The target is the bacterial acyl-coenzyme A thioesterase PaaI.

Target sequence: MDDPNITYAREIVAKDPMASFLGIRLEEVRRAYARLSVEVRPEYLNAHDRAHGMILSSMIDQAAAVAANSMEDDVLLVELKINYLAAAVPGERITAEARPVDIKKSLSLWTVDVRGASGTLVATGHALGYHRIRNKREGKKGGR

Starting nanobody, numbered sequentially along the chain: EVQLVESGGGLVQAGGSLRLSCVASGITKLRYSVAWYRQPPGNERDWVATIYLRFIKSADSVKGRFTVSRDNAKNTLYLQMNSLEPEDTATYYCWDHQEGIWGQGTLVTVSS

Here is the predicted structure of the unmutated complex.
Amino acid sequence: MDDPNITYAREIVAKDPMASFLGIRLEEVRRAYARLSVEVRPEYLNAHDRAHGMILSSMIDQAAAVAANSMEDDVLLVELKINYLAAAVPGERITAEARPVDIKKSLSLWTVDVRGASGTLVATGHALGYHRIRNKREGKKGGR
Amino acid sequence: EVQLVESGGGLVQAGGSLRLSCVASGITKLRYSVAWYRQPPGNERDWVATIYLRFIKSADSVKGRFTVSRDNAKNTLYLQMNSLEPEDTATYYCWDHQEGIWGQGTLVTVSS
Repeated sequence: MDDPNITYAREIVAKDPMASFLGIRLEEVRRAYARLSVEVRPEYLNAHDRAHGMILSSMIDQAAAVAANSMEDDVLLVELKINYLAAAVPGERITAEARPVDIKKSLSLWTVDVRGASGTLVATGHALGYHRIRNKREGKKGGR
Repeated sequence: EVQLVESGGGLVQAGGSLRLSCVASGITKLRYSVAWYRQPPGNERDWVATIYLRFIKSADSVKGRFTVSRDNAKNTLYLQMNSLEPEDTATYYCWDHQEGIWGQGTLVTVSS
């Protein structure tokens, strides 16, 4: 059974042009959950030869977007708050996991942790999702 | 009110082709993420292909054989099915992700 919301999150959101460009790989998506990974490429390094905050921010943004769009609503992220806690090194595969803090009708709040290959918490963040209300006329086929 | 109506299904021999259409009607139009799904007899509904704005994603089982497209002027989603095989036999449904609605389905039967 292909849940169209999980399919959308997996095939559209997780594989969008930015994620594809950055090489971000989807490891798992379930309802209100996503886990992604990426290898720290030379192009992602800051002046200290460590993963730039921009790739960490991209991982958090993408993980939250995939998780939020695995549900019934079409969700746009409207706020991202991030704390950068430890360095990740070139060649390291870092992993982001998004989980819900709270899901309301019009808003949802997500936490995302980014961990290095050793499990060290590299960054953590919160993402606020704005829910666009869908037409909930399930079972209605044909027009009026 | 938005409704989705599929058409173009029928009986075709293996190796043949069909083109399915899904027309949105009512006071709104097809949104930016629209998809085809199929339900083989006695089985669950499976994803076939999605068109999201300008890019397309397809299930591995139909890549190279099926092409999804849309005509915004006609408010229509299409599925061109080539090199059909008996395992493609199913009821085909369109899905509008933003509206969260299904069409009624159109039956495709592929005979040996």

All structures and binding outcomes described here are computed predictions, with no experimental measurement behind them.

## Variant 1: CDR3 positions 97 to 99

The nanobody's histidine 97 is changed to alanine, glutamine 98 to aspartate and glutamate 99 to arginine. His97 lies against the target's Asn5 and Tyr8 and hydrogen-bonds to its Arg134, while the other two make only glancing contacts.

Predicted affinity decreases sharply, and no reliable binding mode emerges. Losing the histidine ring and placing like charges near the target's Asp74 and Arg134 may both contribute. The starting sequence remains the working design.

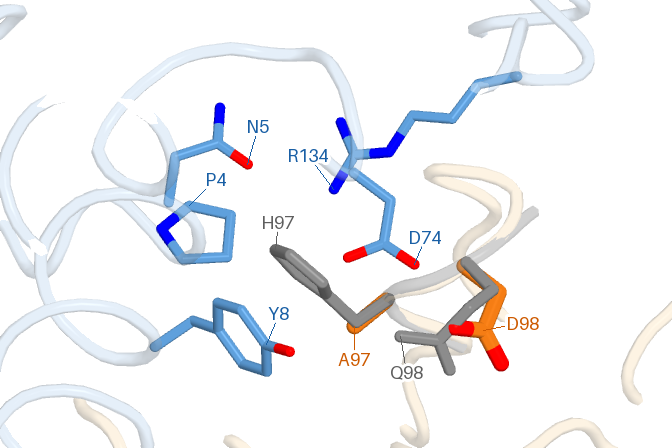
Histidine 97 to alanine and glutamine 98 to aspartate, overlaid on the earlier pose near target Asn5, Tyr8, Asp74 and Arg134, with old side chains gray, new ones orange and target residues blue. In every panel, a dashed line is a polar contact in that particular model; the text counts only contacts that most of the models share.

## Variant 2: positions 52 and 99

Tyrosine 52, which rests on the target's Tyr8 and Ile12, becomes phenylalanine, and the peripheral glutamate 99 becomes aspartate.

The pair is predicted to impair binding and is set aside. Both substitutions are conservative, yet the placement of the nanobody becomes uncertain, which the contacts do not explain.

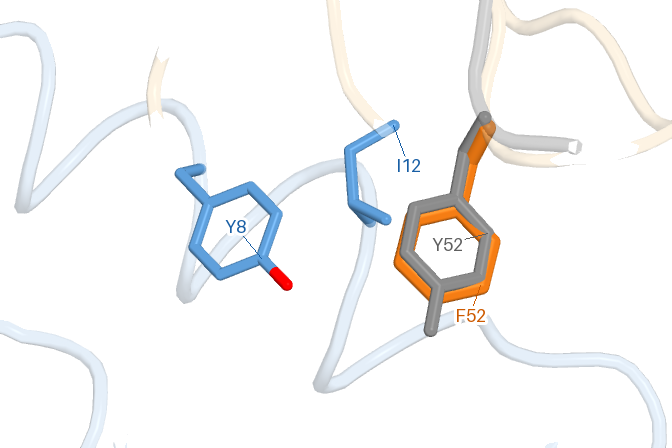
Tyrosine 52 to phenylalanine, beside target Tyr8 and Ile12.

## Variant 3: position 100

A single CDR3 substitution takes glycine 100 to glutamine. The glycine only grazes the target's Arg134 and Asn135.

Predicted affinity is much higher, and this becomes the working design. Gln100 hydrogen-bonds to the target's Asn5 and lies against Glu72, and the nanobody's His97 also gains a bond to Asn5. The long, neutral amide probably reaches partners inaccessible to glycine, outweighing lost contacts between nanobody Trp47 and target Asp2 and a lost backbone bond from His97 to target Arg134.

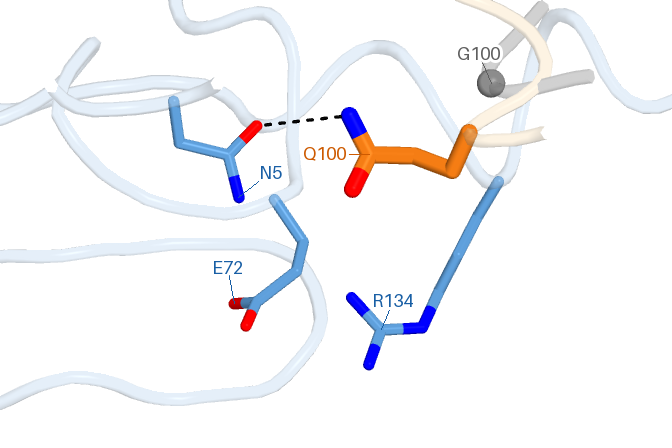
Glycine 100 to glutamine, with target Asn5, Glu72 and Arg134.

## Variant 4: positions 28, 33 and 52

Threonine 28 is changed to valine, and serine 33 and tyrosine 52 each to aspartate. Thr28 has no lasting contact, whereas Ser33 meets the target's Tyr8 and Tyr52 covers Tyr8 and Ile12.

Predicted affinity falls steeply, with no dependable pose, and the variant is dropped. Carboxylates are costly to strip of water and plausibly suit this largely nonpolar helix face poorly.

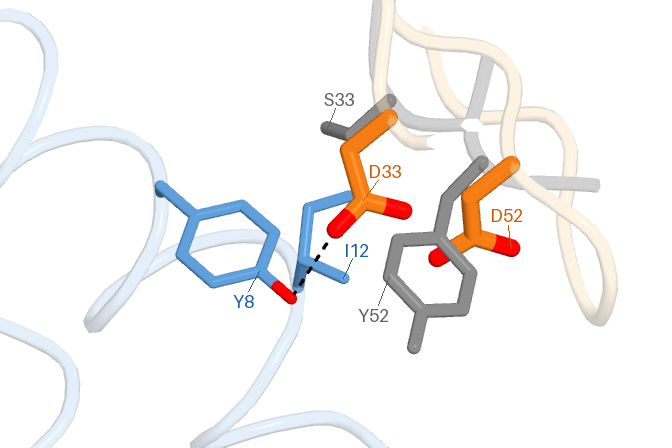
Serine 33 and tyrosine 52 to aspartate, near target Tyr8 and Ile12.

## Variant 5: positions 32 and 101

Tyrosine 32 in CDR1, hydrogen-bonded to the target's Asp74, becomes isoleucine. Isoleucine 101, which makes no sustained contact, becomes leucine.

Predicted affinity is lower, so neither is kept. Both new residues stay clear of the target, although the nanobody's Gln98 gains a backbone bond to target Arg134. The missing tyrosine hydroxyl is the likelier cause, since isoleucine cannot replace its bond.

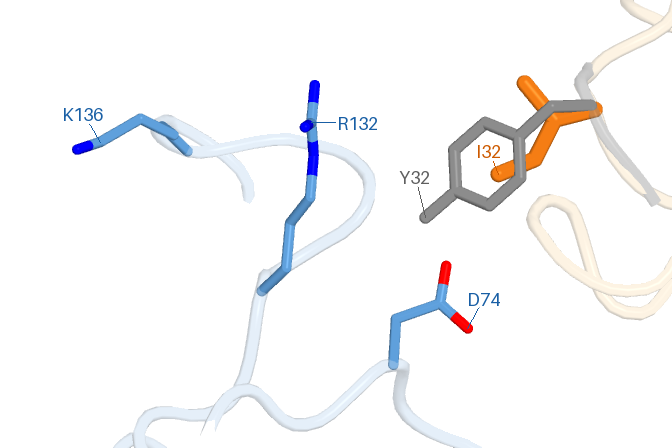
Tyrosine 32 to isoleucine, with target Asp74, Arg132 and Lys136.

## Variant 6: CDR1 positions 32 and 33

Here tyrosine 32 goes to alanine and serine 33 to glycine, residues that touch the target's Asp74 and Tyr8, respectively.

This is predicted to impair binding severely and is discarded. Neither small residue holds a contact, and the nanobody shifts, its Gln98 lifting off target Asp74 as CDR3 forms bonds to Arg134 and Asn135. The original CDR1 side chains may help to hold the binder in register.

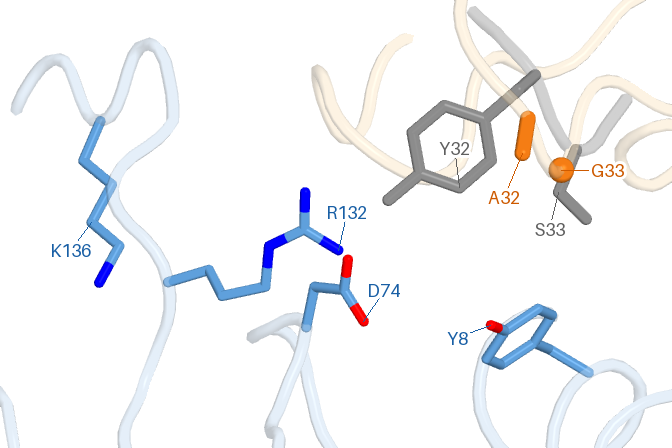
Tyrosine 32 to alanine and serine 33 to glycine, near target Tyr8, Asp74 and Arg132.

## Variant 7: positions 52, 55 and 97

The substitutions are tyrosine 52 to asparagine, phenylalanine 55 to methionine and histidine 97 to glycine. On the target, Tyr52 contacts Tyr8 and Ile12, Phe55 brushes Pro17, and His97 engages Asn5 and Tyr8.

Predicted affinity decreases greatly, no clear pose remains, and the working design stands. Removing both rings that lie against target Tyr8 may leave that helix too little to grip.

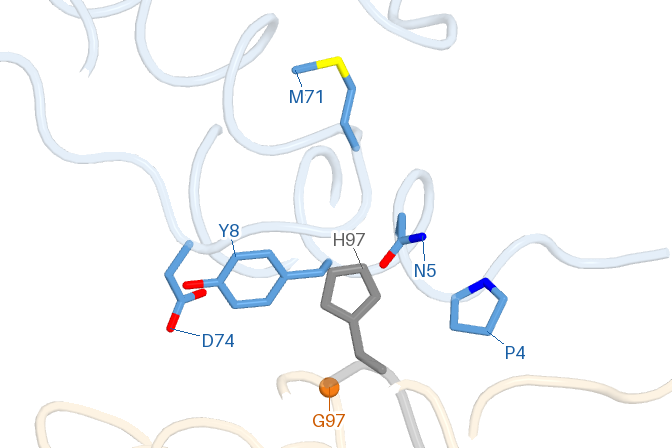
Histidine 97 to glycine, with target Asn5, Tyr8, Met71 and Asp74.

## Variant 8: CDR2 positions 55 and 57

Phenylalanine 55, at the edge of the target's Pro17, becomes lysine, and lysine 57, which lies on target Ile12, becomes tyrosine.

The pair is predicted to improve binding and enters the working design. Tyr57 spans the target's Ile12 and Lys15, while Lys55 remains marginal. Elsewhere, the nanobody's Ser33 loosens from target Tyr8 and its His97 loses the bond to Asn5. A broad ring probably suits this site better than a positive charge near Lys15, though the two substitutions are not tested separately.

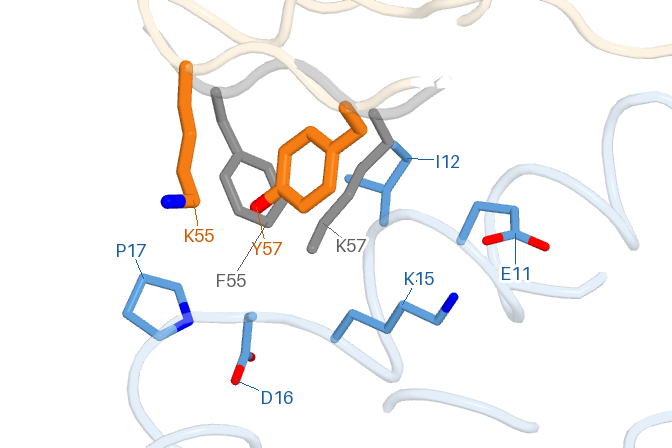
Lysine 57 to tyrosine and phenylalanine 55 to lysine, beside target Ile12, Lys15 and Pro17.

## Variant 9: positions 32 and 99

Tyrosine 32 is changed to asparagine and glutamate 99 to phenylalanine. In the working design, Tyr32 hydrogen-bonds to the target's Asp74 and Arg132, and Glu99 skims its Arg134.

Predicted affinity is far lower, and both are abandoned. Asn32, though polar, appears too short to reach either partner, and Phe99 finds little to cover. The nanobody's Gln98 also loses its bond to target Asp74, suggesting that the disturbance spreads.

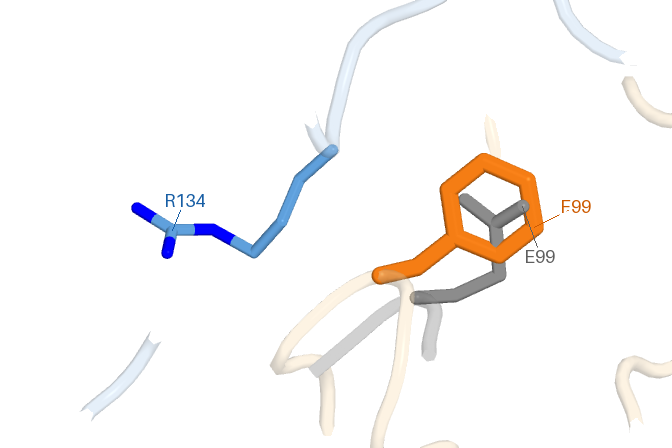
Glutamate 99 to phenylalanine, near target Arg134.

## Variant 10: positions 33, 50 and 97

Serine 33 becomes asparagine, threonine 50 glutamine and histidine 97 aspartate. All three face the target's first helix, with Ser33 just reaching Tyr8, Thr50 on Ile12, and His97 on Asn5 and Tyr8.

A large decrease in predicted affinity follows, without a credible pose, so none is retained. Asp97 could be repelled by the target's Asp74, and the bulkier amides could crowd the helix.

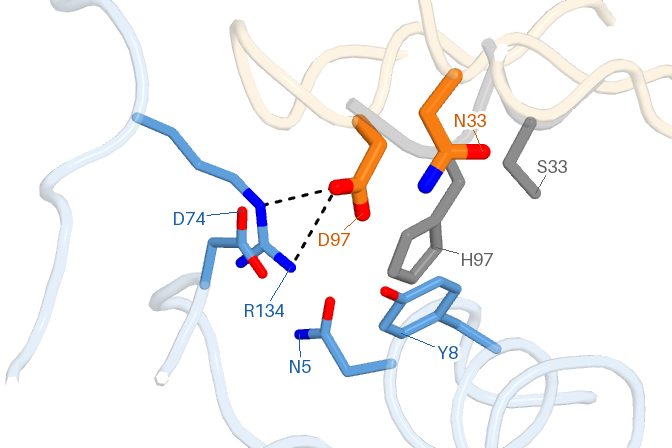
Histidine 97 to aspartate and serine 33 to asparagine, with target Asn5, Tyr8 and Asp74.

## Variant 11: positions 32, 52 and 95

Tyrosines 32 and 52 each become arginine, and tryptophan 95 becomes phenylalanine. Their target partners are Asp74 and Arg132 for Tyr32, Tyr8 and Ile12 for Tyr52, and Pro4 for Trp95.

Predicted affinity decreases, and the working design is unchanged. Phe95 still covers Pro4, while Arg52 hydrogen-bonds to Tyr8 but leaves Ile12. Arg32 forms a salt bridge with Asp74, whose benefit may be offset by repulsion from the target's Arg132.

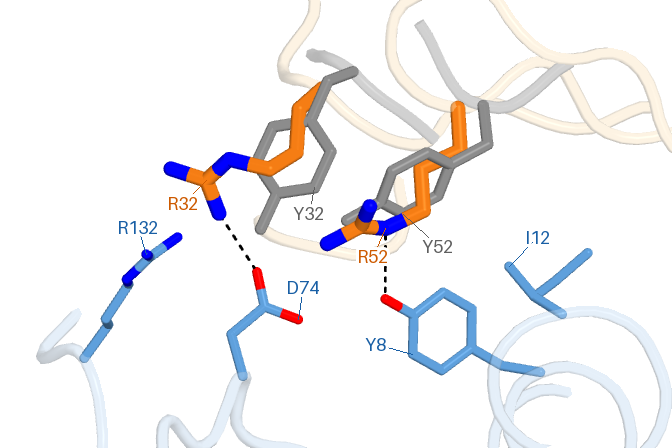
Tyrosines 32 and 52 to arginine, with target Tyr8, Ile12, Asp74 and Arg132.

## Variant 12: position 97

Histidine 97, lying against the target's Asn5 and Tyr8, is changed to arginine.

The substitution is predicted to impair binding and is not adopted. Nevertheless, Arg97 keeps the Tyr8 contact, hydrogen-bonds to target Asn5 and the backbone of Met71 and Asp73, and forms a salt bridge with Asp74. These apparently favorable contacts do not account for the outcome.

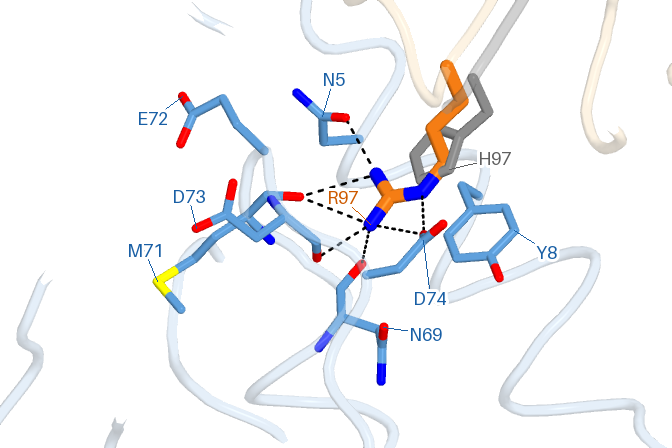
Histidine 97 to arginine, among target Asn5, Tyr8, Met71, Asp73 and Asp74.

## Variant 13: position 32

Tyrosine 32 to arginine is now made alone, replacing the residue that bridges the target's Asp74 and Arg132.

Predicted affinity is lower, and the tyrosine stays. Arg32 again pairs with Asp74 while sitting close to Arg132, and the nanobody's Ser33 and His97 regain interactions with the target helix. A neutral hydroxyl can bond to both charged neighbors, whereas arginine probably attracts one at the cost of repelling the other.

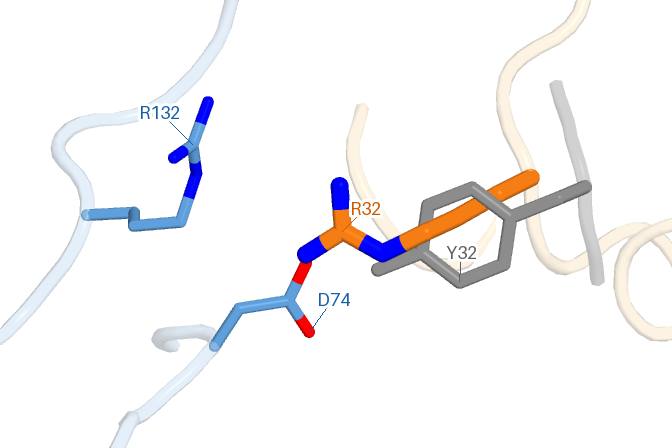
Tyrosine 32 to arginine, beside target Asp74 and Arg132.

## Variant 14: positions 52, 98 and 100

Tyrosine 52 goes to leucine, and glutamines 98 and 100 each to aspartate. On the target, Tyr52 covers Tyr8 and Ile12, Gln98 bonds to Asp74, and Gln100 bonds to Asn5 while touching Glu72 and Arg134.

Predicted affinity drops markedly, the pose is unresolved, and the variant is discarded. Replacing hydrogen-bond donors with negative charges beside the target's acidic loop is a likely contributor.

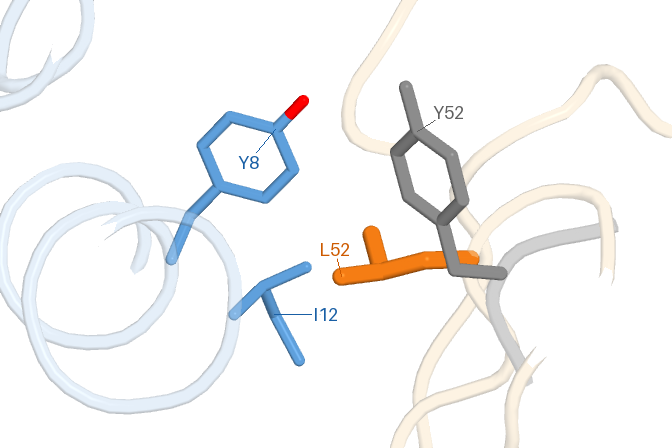
Tyrosine 52 to leucine, overlaid on the earlier pose near target Tyr8 and Ile12.

## Variant 15: positions 52 and 95

Tyrosine 52 becomes phenylalanine and tryptophan 95 methionine. The original rings rest on the target's first helix, Tyr52 at Tyr8 and Ile12 and Trp95 at Pro4.

The combination is predicted to impair binding greatly and is not kept. The nanobody is modelled on another surface, with Phe52 against target Glu39, Pro42 and Gly91 and Met95 just reaching Ala117. The move probably reflects a weakened hold on the original site.

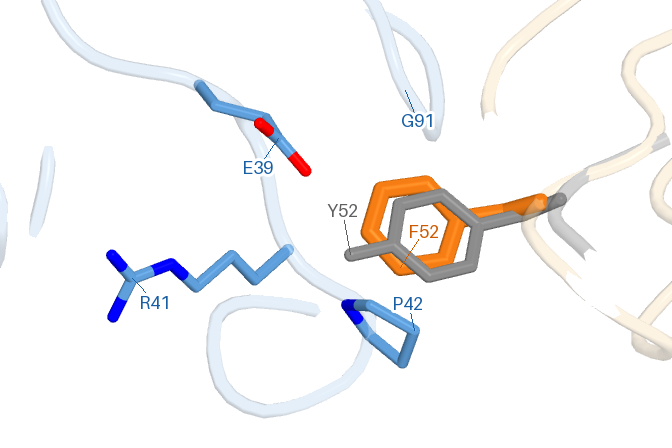
Tyrosine 52 to phenylalanine, with the earlier binder overlaid on the new pose near target Glu39, Pro42 and Gly91.

## Variant 16: CDR2 and position 97

Tyrosine 52 is changed to asparagine, lysine 55 to isoleucine and histidine 97 to arginine. Beforehand, Tyr52 touches the target's Tyr8 and Ile12, Lys55 scarcely meets Pro17, and His97 lies on Asn5 and Tyr8.

Predicted affinity increases, and all three join the working design. Asn52 retains the Ile12 contact, Ile55 settles on Pro17, and Arg97 makes the same contacts as in variant 12. The nanobody's Tyr32 also rests more closely on target Asp74, though its Arg31 comes near the like-charged Arg137.

Because Arg97 alone lowers predicted affinity, the gain appears to need at least one CDR2 substitution. Isoleucine may suit the nonpolar proline ring, or the smaller Asn52 may ease the fit around Arg97.

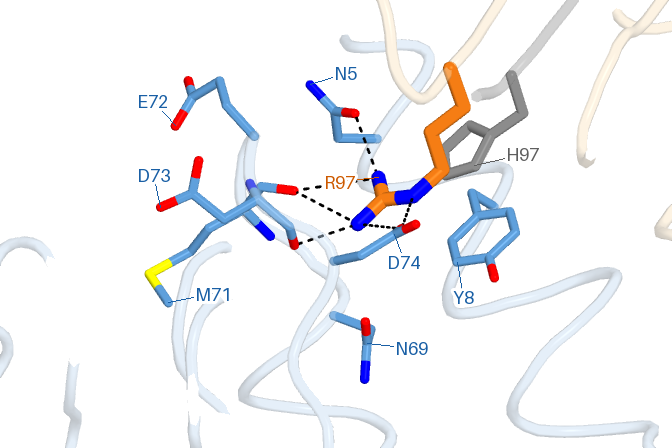
Histidine 97 to arginine, with target Asn5, Tyr8, Met71, Asp73 and Asp74.

## Variant 17: CDR3 positions 95, 97 and 99

Tryptophan 95 becomes isoleucine, arginine 97 phenylalanine and glutamate 99 glutamine. Trp95 covers the target's Pro4, Arg97 links its first helix to the acidic loop, and Glu99 now forms a salt bridge with its Arg137.

Predicted affinity is much lower, with no well-defined pose, and the variant is dropped. The likely cause is the combined loss of the ring on Pro4 and the charge pairing at positions 97 and 99.

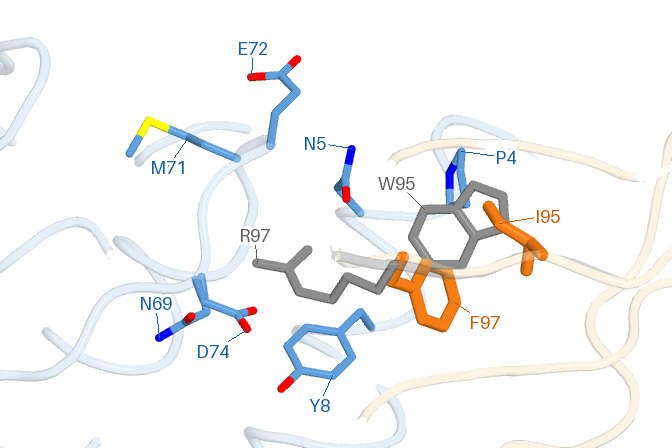
Arginine 97 to phenylalanine and tryptophan 95 to isoleucine, overlaid on the earlier pose near target Pro4, Asn5, Tyr8 and Asp74.

## What the predictions favor

The best design overall is variant 16, which carries Asn52, Ile55, Tyr57, Arg97 and Gln100 and has a far higher predicted affinity than the starting nanobody.

Final sequence: EVQLVESGGGLVQAGGSLRLSCVASGITKLRYSVAWYRQPPGNERDWVATINLRIIYSADSVKGRFTVSRDNAKNTLYLQMNSLEPEDTATYYCWDRQEQIWGQGTLVTVSS

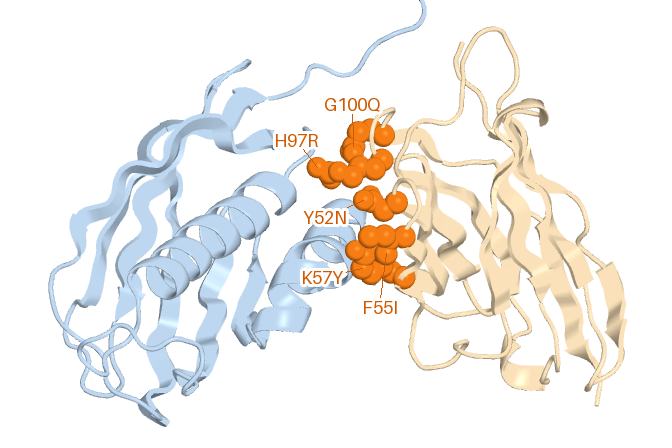
The final complex, with the target pale blue, the nanobody pale orange and side chains that differ from the start as orange spheres.

Along the target's first helix, the predictions favor aromatic and nonpolar cover. The nanobody's Tyr37, Trp95 and Trp102 meet Pro4, its Trp47 lies on Thr7 and Glu11, its Tyr57 spans Ile12 and Lys15, and its Ile55 caps Pro17 just beyond. Position 52 can accommodate asparagine in this setting.

Around the target's Asn5 and its loop from Met71 to Asp74, they favor long hydrogen-bond donors. The nanobody's Gln100 has the clearest individual support, Gln98 bonds to Asp74, and Arg97 is favored only alongside the CDR2 substitutions. Position 32 is best left as tyrosine, neutral and long enough to reach Asp74, and Glu99 complements the target's Arg137.

The changes to avoid, mostly inferred from combined substitutions, are aspartates facing the helix or the acidic loop, very small residues at nanobody position 97, loss of the aromatic ring at 95, and a positive charge at 32, where a new salt bridge comes with a repulsive neighbor.